# Side-chain replacements in a minibinder against proline iminopeptidase

This site on proline iminopeptidase poses a mixed chemical problem. A binder must pair with a β-strand, cover the aliphatic and aromatic side chains around it, and accommodate charged residues at the rim. All structures and changes in binding described here came from computational prediction, with no laboratory measurement.

Target sequence: MPLYPEIEPYNEEYLKVSDTHTIFFEECGNPEGKPVVFIHGGPGGGIQPSYRQYFNPQKYRIILVDQRGCGKSTPFADLHENTTWYLIEDFEKIRKKLNIRPLAKY

Starting binder, 77 residues: GYALPANELYEVTLEELRELLAETFEGNNVTIVYASESEDEDGNRYFVKLIPAGEEPSEESLAAVDAALEAAYARIE

In silico complex, binder last:
């Protein structure tokens, strides 16, 4: 069996990222673990439960994100302000909200 | 920074991360680790691992992802 064990998220959040878009993300694994952010791909994308099983739940703080217009992010299927530029902006907002620190310290 | 030659781990700037995030609609899931911060956010660094979407990853693929993450985090000492 190639996947890690089935787990459930311990935190689910909605983050308003613009006047119209709200991003859903969840955390699973080890809340004190090493942060890893996973952003789904593919048409009709969104968080799938099997994605929680891609990473060692004892080592990592796993953050799964629904992109704009996908999954539980709202509005669903909205292509306005839904470009790669906004995806990077949303990632940075989530990272900062979660107070994720860099690996290397200055 | 140190690159992992066998693990397809990329160390990228913010602009390069934007380009890799475009891969999410091209059929890849994107795994991101925040590597280092700079005074100018354009100088921030990230480790990125692409995972093909649409199919469940093999045991070997998952092991490669874990190895890449371990190596990325080992660089902090």
């Amino acid at each position: 069996m190639p996947l890690y064990p089935e787990i459930e998220p311990y935190n689910e959040e909605y983050l308003k990222v613009s006047d119209t878009h709200t991003i859903f993300f969840e955390e699973c694994g080890n809340p004190e673990g090493k942060p890893v952010v996973f952003i789904h791909g593919g048409p009709g994308g969104g968080i799938q439960p099997s994605y929680r099983q891609y990473f060692n739940p004892q080592k990592y703080r796993i953050i799964l994100v629904d992109q704009r217009g996908c999954g539980k992010s709202t509005p669903f299927a909205d292509l306005h302000e839904n470009t790669t530029w906004y995806l990077i902006e949303d990632f940075e907002k989530i990272r900062k909200k979660l107070n994720i620190r860099p690996l290397a310290k200055y | 920074g140190y690159a992992l030659p066998a693990n397809e781990l990329y160390e990228v700037t913010l602009e390069e991360l934007r380009e890799l995030l475009a891969e999410t609609f091209e059929g890849n899931n994107v795994t991101i680790v925040y590597a280092s911060e700079s005074e100018d956010e354009d100088g921030n660094r990230y480790f990125v691992k692409l995972i093909p979407a649409g199919e469940e990853p093999s045991e070997e693929s998952l092991a490669a992802v874990d190895a890449a993450l371990e190596a990325a985090y080992a660089r902090i000492e």

In the starting model, the binder's second strand paired through V30 and I32 with target I39 and V37. Its first helix lay against target T84, W85, L87 and I88, and its second against target Y54, F55 and Y60. Each step applied replacements to the incumbent, the best design up to that point, and was compared with it. Replacements always refer to the binder.

## 1. T31→I/V65→I

T31 in the pairing strand and V65 in the second helix both touched target F55. The double replacement was predicted to improve binding and became the incumbent. Both isoleucines stayed on F55, while binder L62 gained target M1 and binder D66 lost its bonds to target K59 and Y60. More hydrocarbon probably covered the aromatic ring better, although neither replacement was tested alone.

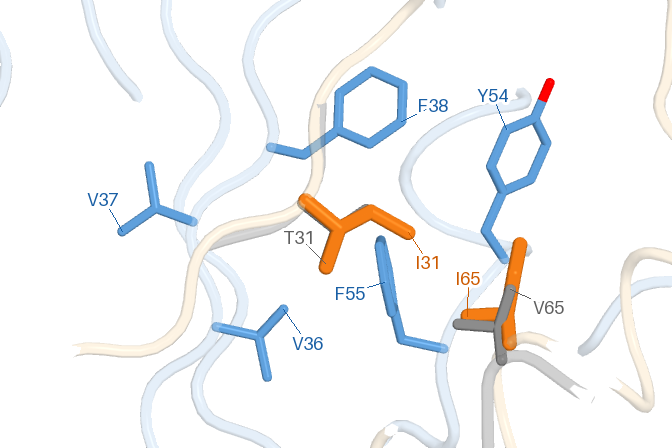
T31→I/V65→I near target V36, F38, Y54 and F55, with old side chains gray, new ones orange and target residues blue. Here and below, any dashes link polar atoms that lie close in one sampled model; some don't hold up in repeat predictions, and the text doesn't count them.

## 2. A22→S/E41→M/L62→G

A22 in the first helix grazed target T84, and loop residue E41 formed a salt bridge with target K96 near the like-charged E92. L62 in the second helix touched target M1, P2, L3 and Y54. Predicted binding was essentially unchanged, and the incumbent stayed. S22 remained marginal, M41 rested on target E92, and G62 kept only slight contacts. Relief of charge repulsion may have offset the lost interactions.

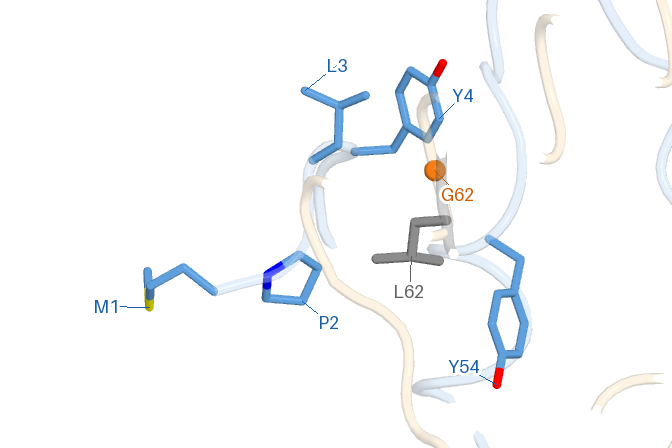
L62→G beside target M1, P2, L3, Y4 and Y54.

## 3. P52→K/S61→Q

Neither P52, in a loop, nor S61, in the second helix, had a persistent target contact. The variant ranked about level with the incumbent and was not kept. K52 and Q61 found no steady partners either, which probably explains the indifference.

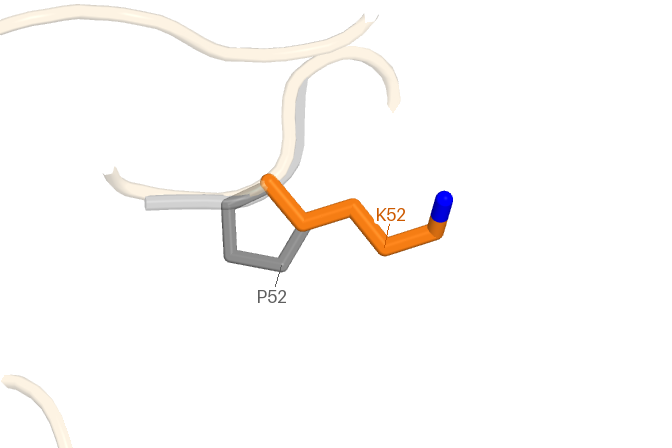
P52→K, with no target residue near enough to be shown.

## 4. Y34→E/Y73→W/I76→E

Strand residue Y34 lay against target R95, I100, R101 and P102, hydrogen-bonding to R95. In the second helix, Y73 touched target K34, Y60 and L103 and bonded to the P35 backbone, while I76 touched target L103 and A104. The result was a poorer predicted binder and was dropped. E34 formed a salt bridge with target R95 but approached E92 and left I100 and R101. W73 lost the P35 hydrogen bond, and E76 kept only L103. Placing carboxylates on partly nonpolar surfaces may have cost more than the salt bridge returned.

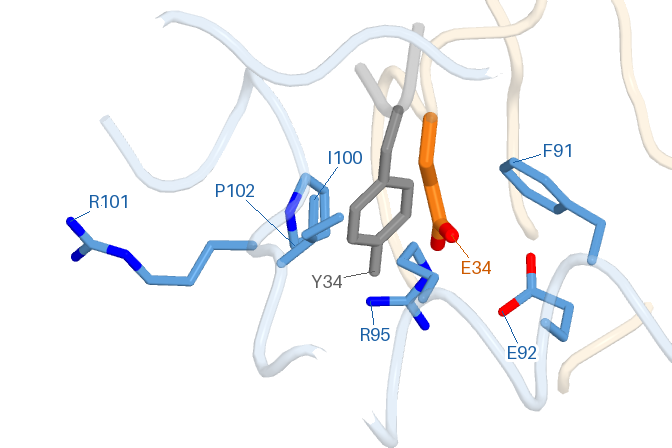
Y34→E among target E92, R95, I100 and P102.

## 5. R18→Y/I32→F/Y34→V

R18 in the first helix touched target W85 and I88, strand residue I32 touched target F91, and Y34 covered the patch around target R95. Predicted binding hardly moved, leaving the incumbent in place. Y18 kept the same partners, F32 added target I39, and V34 met target F91, R95 and P102. The tyrosine at 34 thus appeared dispensable, at least in this combination.

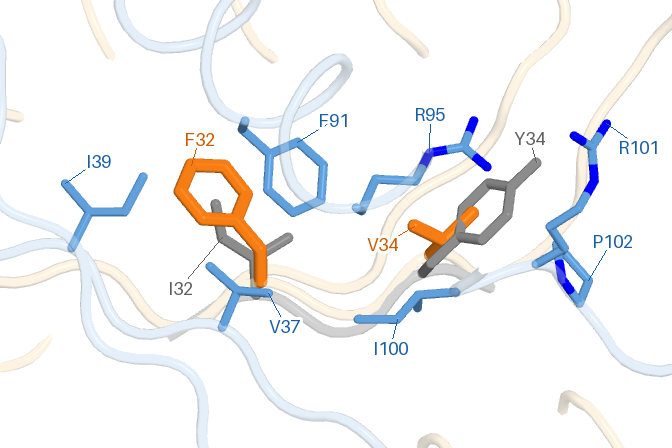
Y34→V/I32→F with target I39, F91, R95 and P102.

## 6. N29→M/L69→W

N29, early in the pairing strand, lay against target F38 and H40 and hydrogen-bonded to the G41 backbone. L69 in the second helix touched target V36, F55 and Y60. The modelled interaction became much weaker, and the variant was discarded. The binder shifted: M29 lost the G41 bond and took over the pairing with target I39 from binder V30, while W69 left V36 and F55 for target K34, P35 and L103. Either the missing amide or the bulky indole could have displaced it.

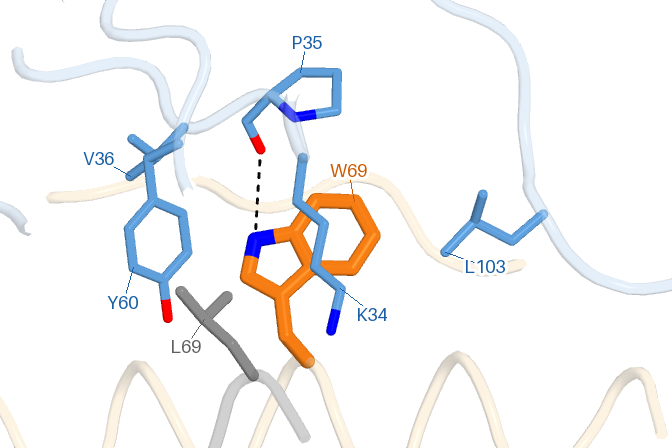
L69→W near target K34, P35, V36, Y60 and L103, with the old binder superposed on the new pose.

## 7. N29→F/E55→V/A72→Y

N29 held its bond to target G41, whereas loop residue E55 and helix residue A72 only brushed target Y54 and L103, respectively. This combination ranked worse and was not retained. F29 reached target F38, H40, G41, Y51 and Y54 but made no hydrogen bond to G41. V55 stayed marginal, and Y72 had no stable partner. Broader packing apparently could not substitute for a well-placed polar contact.

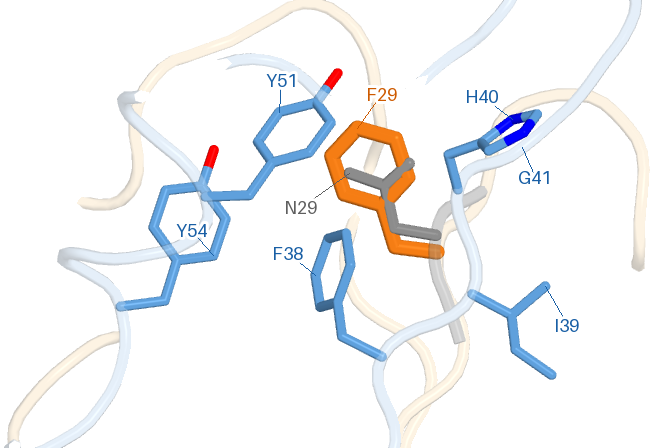
N29→F among target F38, H40, G41, Y51 and Y54.

## 8. N29→L/Y34→M/L62→F

The original residues occupied separate patches: N29 at target F38, H40 and G41, Y34 around target R95, and L62 at the target's N-terminus and Y54. Predicted binding was sharply reduced, so the incumbent stood. L29 and M34 made only glancing contacts, and F62 retained L3 and Y54. Leucine resembles asparagine in size but lacks its amide, suggesting that polarity mattered at 29, though the loosening at 34 may also have contributed.

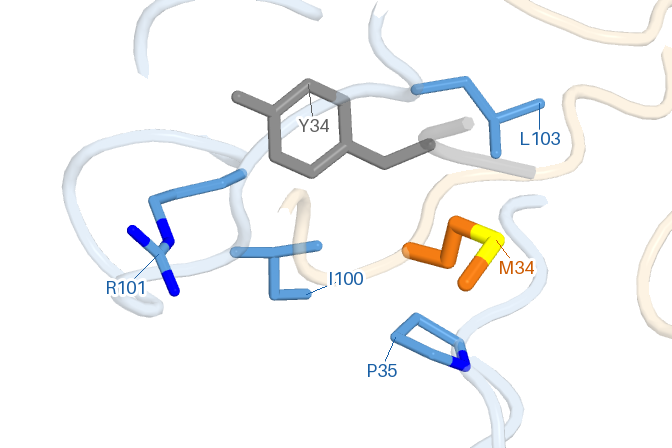
Y34→M near target P35, I100, R101 and L103, with the old binder overlaid on the new pose.

## 9. N29→I/E70→Y/Y73→I

N29 bonded to target G41. In the second helix, E70 formed a salt bridge with target K59, and Y73 engaged target K34, P35, Y60 and L103. The variant ranked far worse and was set aside. In a shifted pose, I29 paired with the target I39 backbone, Y70 hydrogen-bonded to K59, and I73 kept only K34. The resemblance to step 6 suggested that N29 helped hold the strands in register, although a salt bridge and an aromatic contact were lost too.

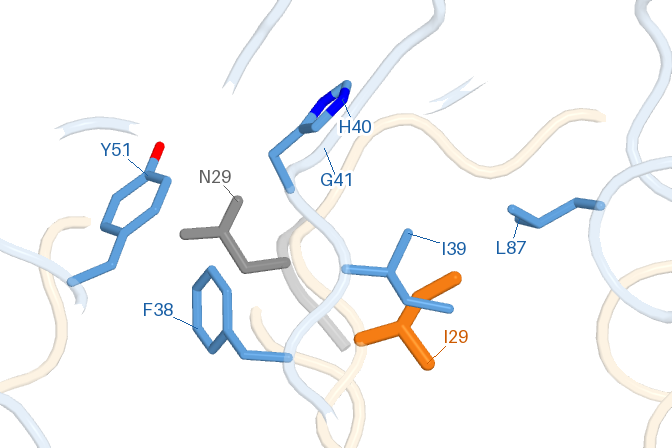
N29→I beside target F38, I39, H40 and G41.

## 10. E26→V/N28→K

E26, ending the first helix, skimmed target G42, and loop residue N28 skimmed target H40 and G41. The modelled interaction was about as strong as before, and neither replacement was carried forward. V26 remained peripheral, while K28 made a backbone hydrogen bond with G41. Such a bond needs no particular side chain, and contacts lost elsewhere may have balanced it.

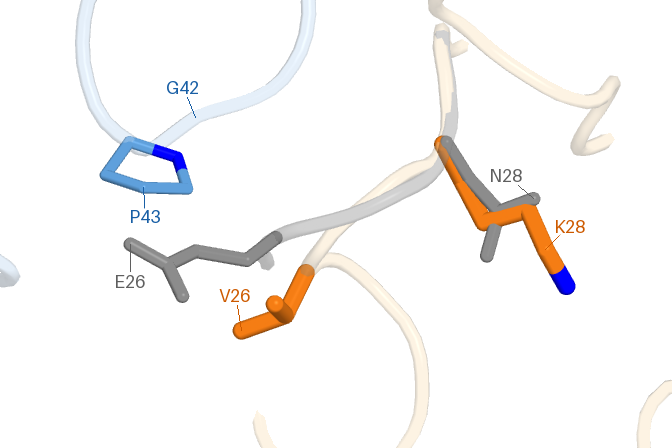
N28→K/E26→V next to target G42 and P43.

## 11. A35→S/E41→K/D66→I

Strand residue A35 paired with the target L103 backbone, E41 bridged to target K96, and D66 in the second helix hydrogen-bonded to target Y4. Together the replacements were predicted to impair binding and were rejected. S35 lost its pairing, K41 had no lasting contact, and I66 lay on target M1 and Y4. Step 2 had tolerated losing both the pairing and the bridge, so a positive charge near K96 was one plausible extra cost.

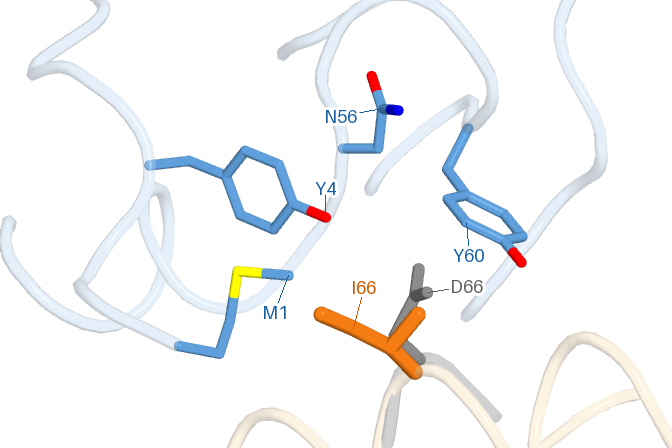
D66→I with target M1, Y4, N56 and Y60.

## 12. R18→Y/D66→H

R18 rested on target W85 and I88, and D66 bonded to target Y4. No clear change in predicted binding followed, and the incumbent remained. Y18 preserved both contacts, while H66 touched target M1. A ring could apparently do the packing work of arginine's long chain, and the Y4 bond seemed inessential.

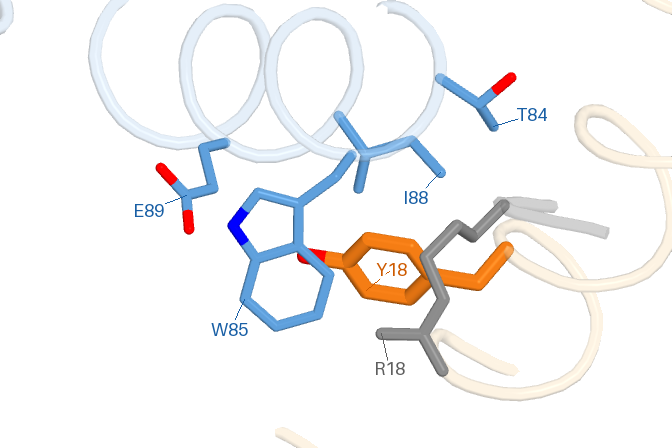
R18→Y against target T84, W85, I88 and E89.

## 13. R18→H/E37→D/E56→Y

R18 touched target W85 and I88. In the loops, E37 lightly contacted target P102, as E56 did target L3, S50 and Y54. The modelled interaction weakened, and the variant was dropped. H18 hydrogen-bonded to target T84 and W85, D37 met P102, and Y56 met L3. Packing was lost elsewhere, including binder L21 on target L87, but the contacts did not clearly explain the result.

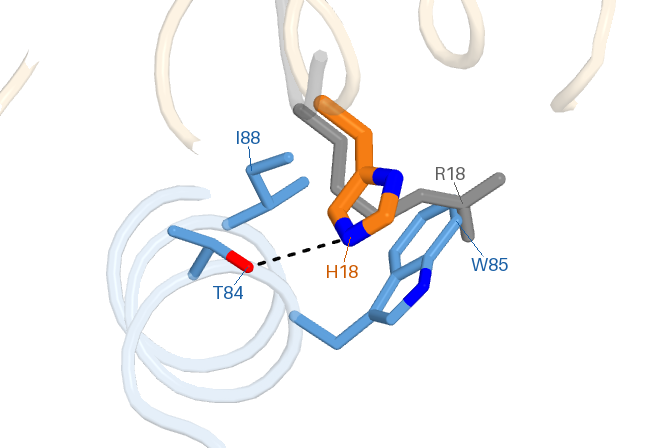
R18→H beside target T84, W85 and I88.

## 14. Y34→P/L62→A/Y73→F

Y34 hydrogen-bonded to target R95 and the L103 backbone, L62 covered the target's N-terminus and Y54, and Y73 bonded to the target P35 backbone. Predicted binding improved, and this design became the incumbent. P34 lay on target R95, I100 and P102, A62 on target L3, Y4 and Y54, and F73 on target K34, P35, V36 and Y60. Backbone pairing with L103 disappeared, while binder E37 gained a salt bridge to R95. Proline's rigidity and phenylalanine's nonpolar ring may have allowed a closer fit, but the three contributions were not separated.

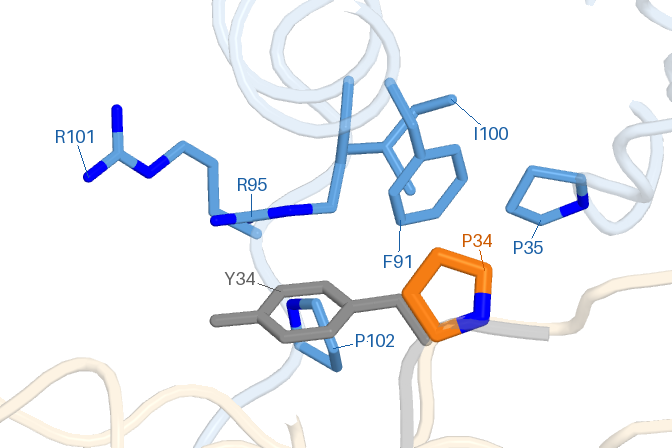
Y34→P among target F91, R95, I100 and P102.

## 15. E11→D/A62→G

E11 in the first strand had no regular target partner, and A62 touched target L3, Y4 and Y54. The variant ranked about the same and was not adopted. D11 stayed off the interface, and G62 only grazed those three residues. As in step 2, position 62 seemed to need little bulk.

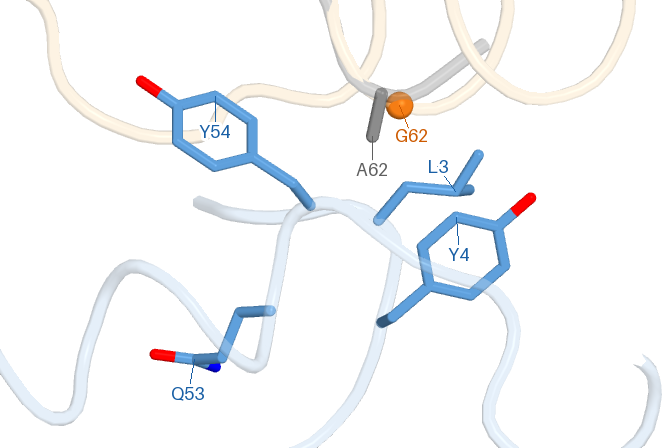
A62→G near target L3, Y4, Q53 and Y54.

## 16. I31→Q/E41→K

I31 lay against target F38 and F55, and E41 bridged to target K96. This pair gave a much poorer predicted binder and was rejected. Q31 touched target V36 and F55 but lost F38, and K41 lost the salt bridge. Burying an amide among nonpolar side chains was probably costly, although the charge reversal, also present in step 11, may have shared responsibility.

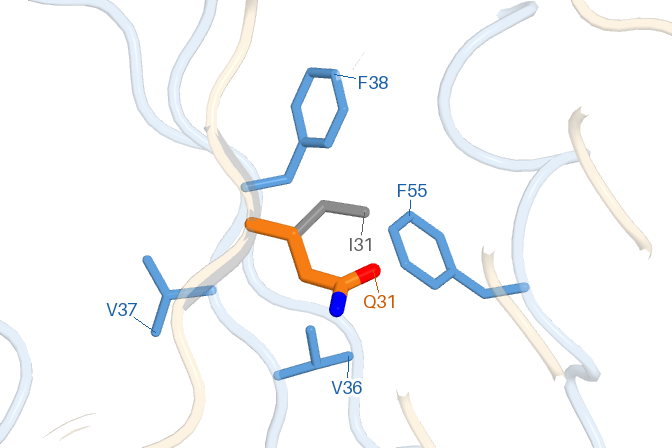
I31→Q with target V36, V37, F38 and F55.

## The resulting design and the target's preferences

The best design came from step 14. It carried T31→I/Y34→P/L62→A/V65→I/Y73→F and ranked far better than the start, with a confidently predicted interface.

Final sequence: GYALPANELYEVTLEELRELLAETFEGNNVIIVPASESEDEDGNRYFVKLIPAGEEPSEESAAAIDAALEAAFARIE

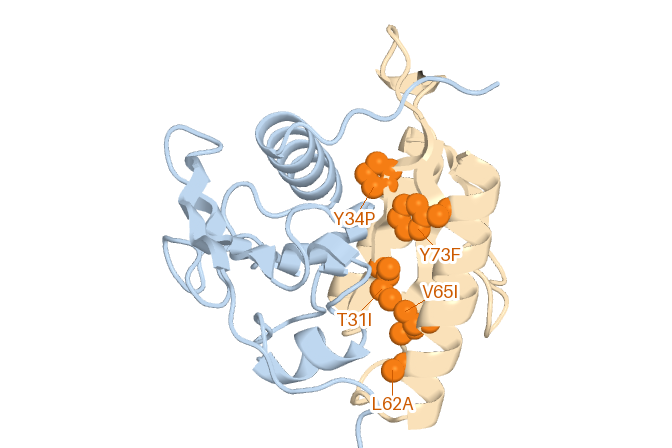
The final complex, with the target pale blue, the binder pale orange and side chains that differ from the start as orange spheres.

The predictions favored a binder strand paired with target V37 and I39, with asparagine at binder position 29 bonding to the target G41 backbone. Around it they favored nonpolar packing: isoleucines at 31 and 65 over target F55, leucine at 69 and phenylalanine at 73 near target V36 and Y60, and proline at 34 against target I100 and P102. The first helix's leucines, never varied, covered target I88, while acidic binder residues 37, 41, 66 and 70 met the target's basic rim. Binder position 62 could be small, and 18 accepted tyrosine.

The predictions disfavored every design with a hydrophobic residue at 29, as well as those with glutamine at 31, glutamate at 34, lysine at 41 or tryptophan at 69. All of these came with other replacements, so the best-supported advice is the most often repeated: keep the asparagine at 29.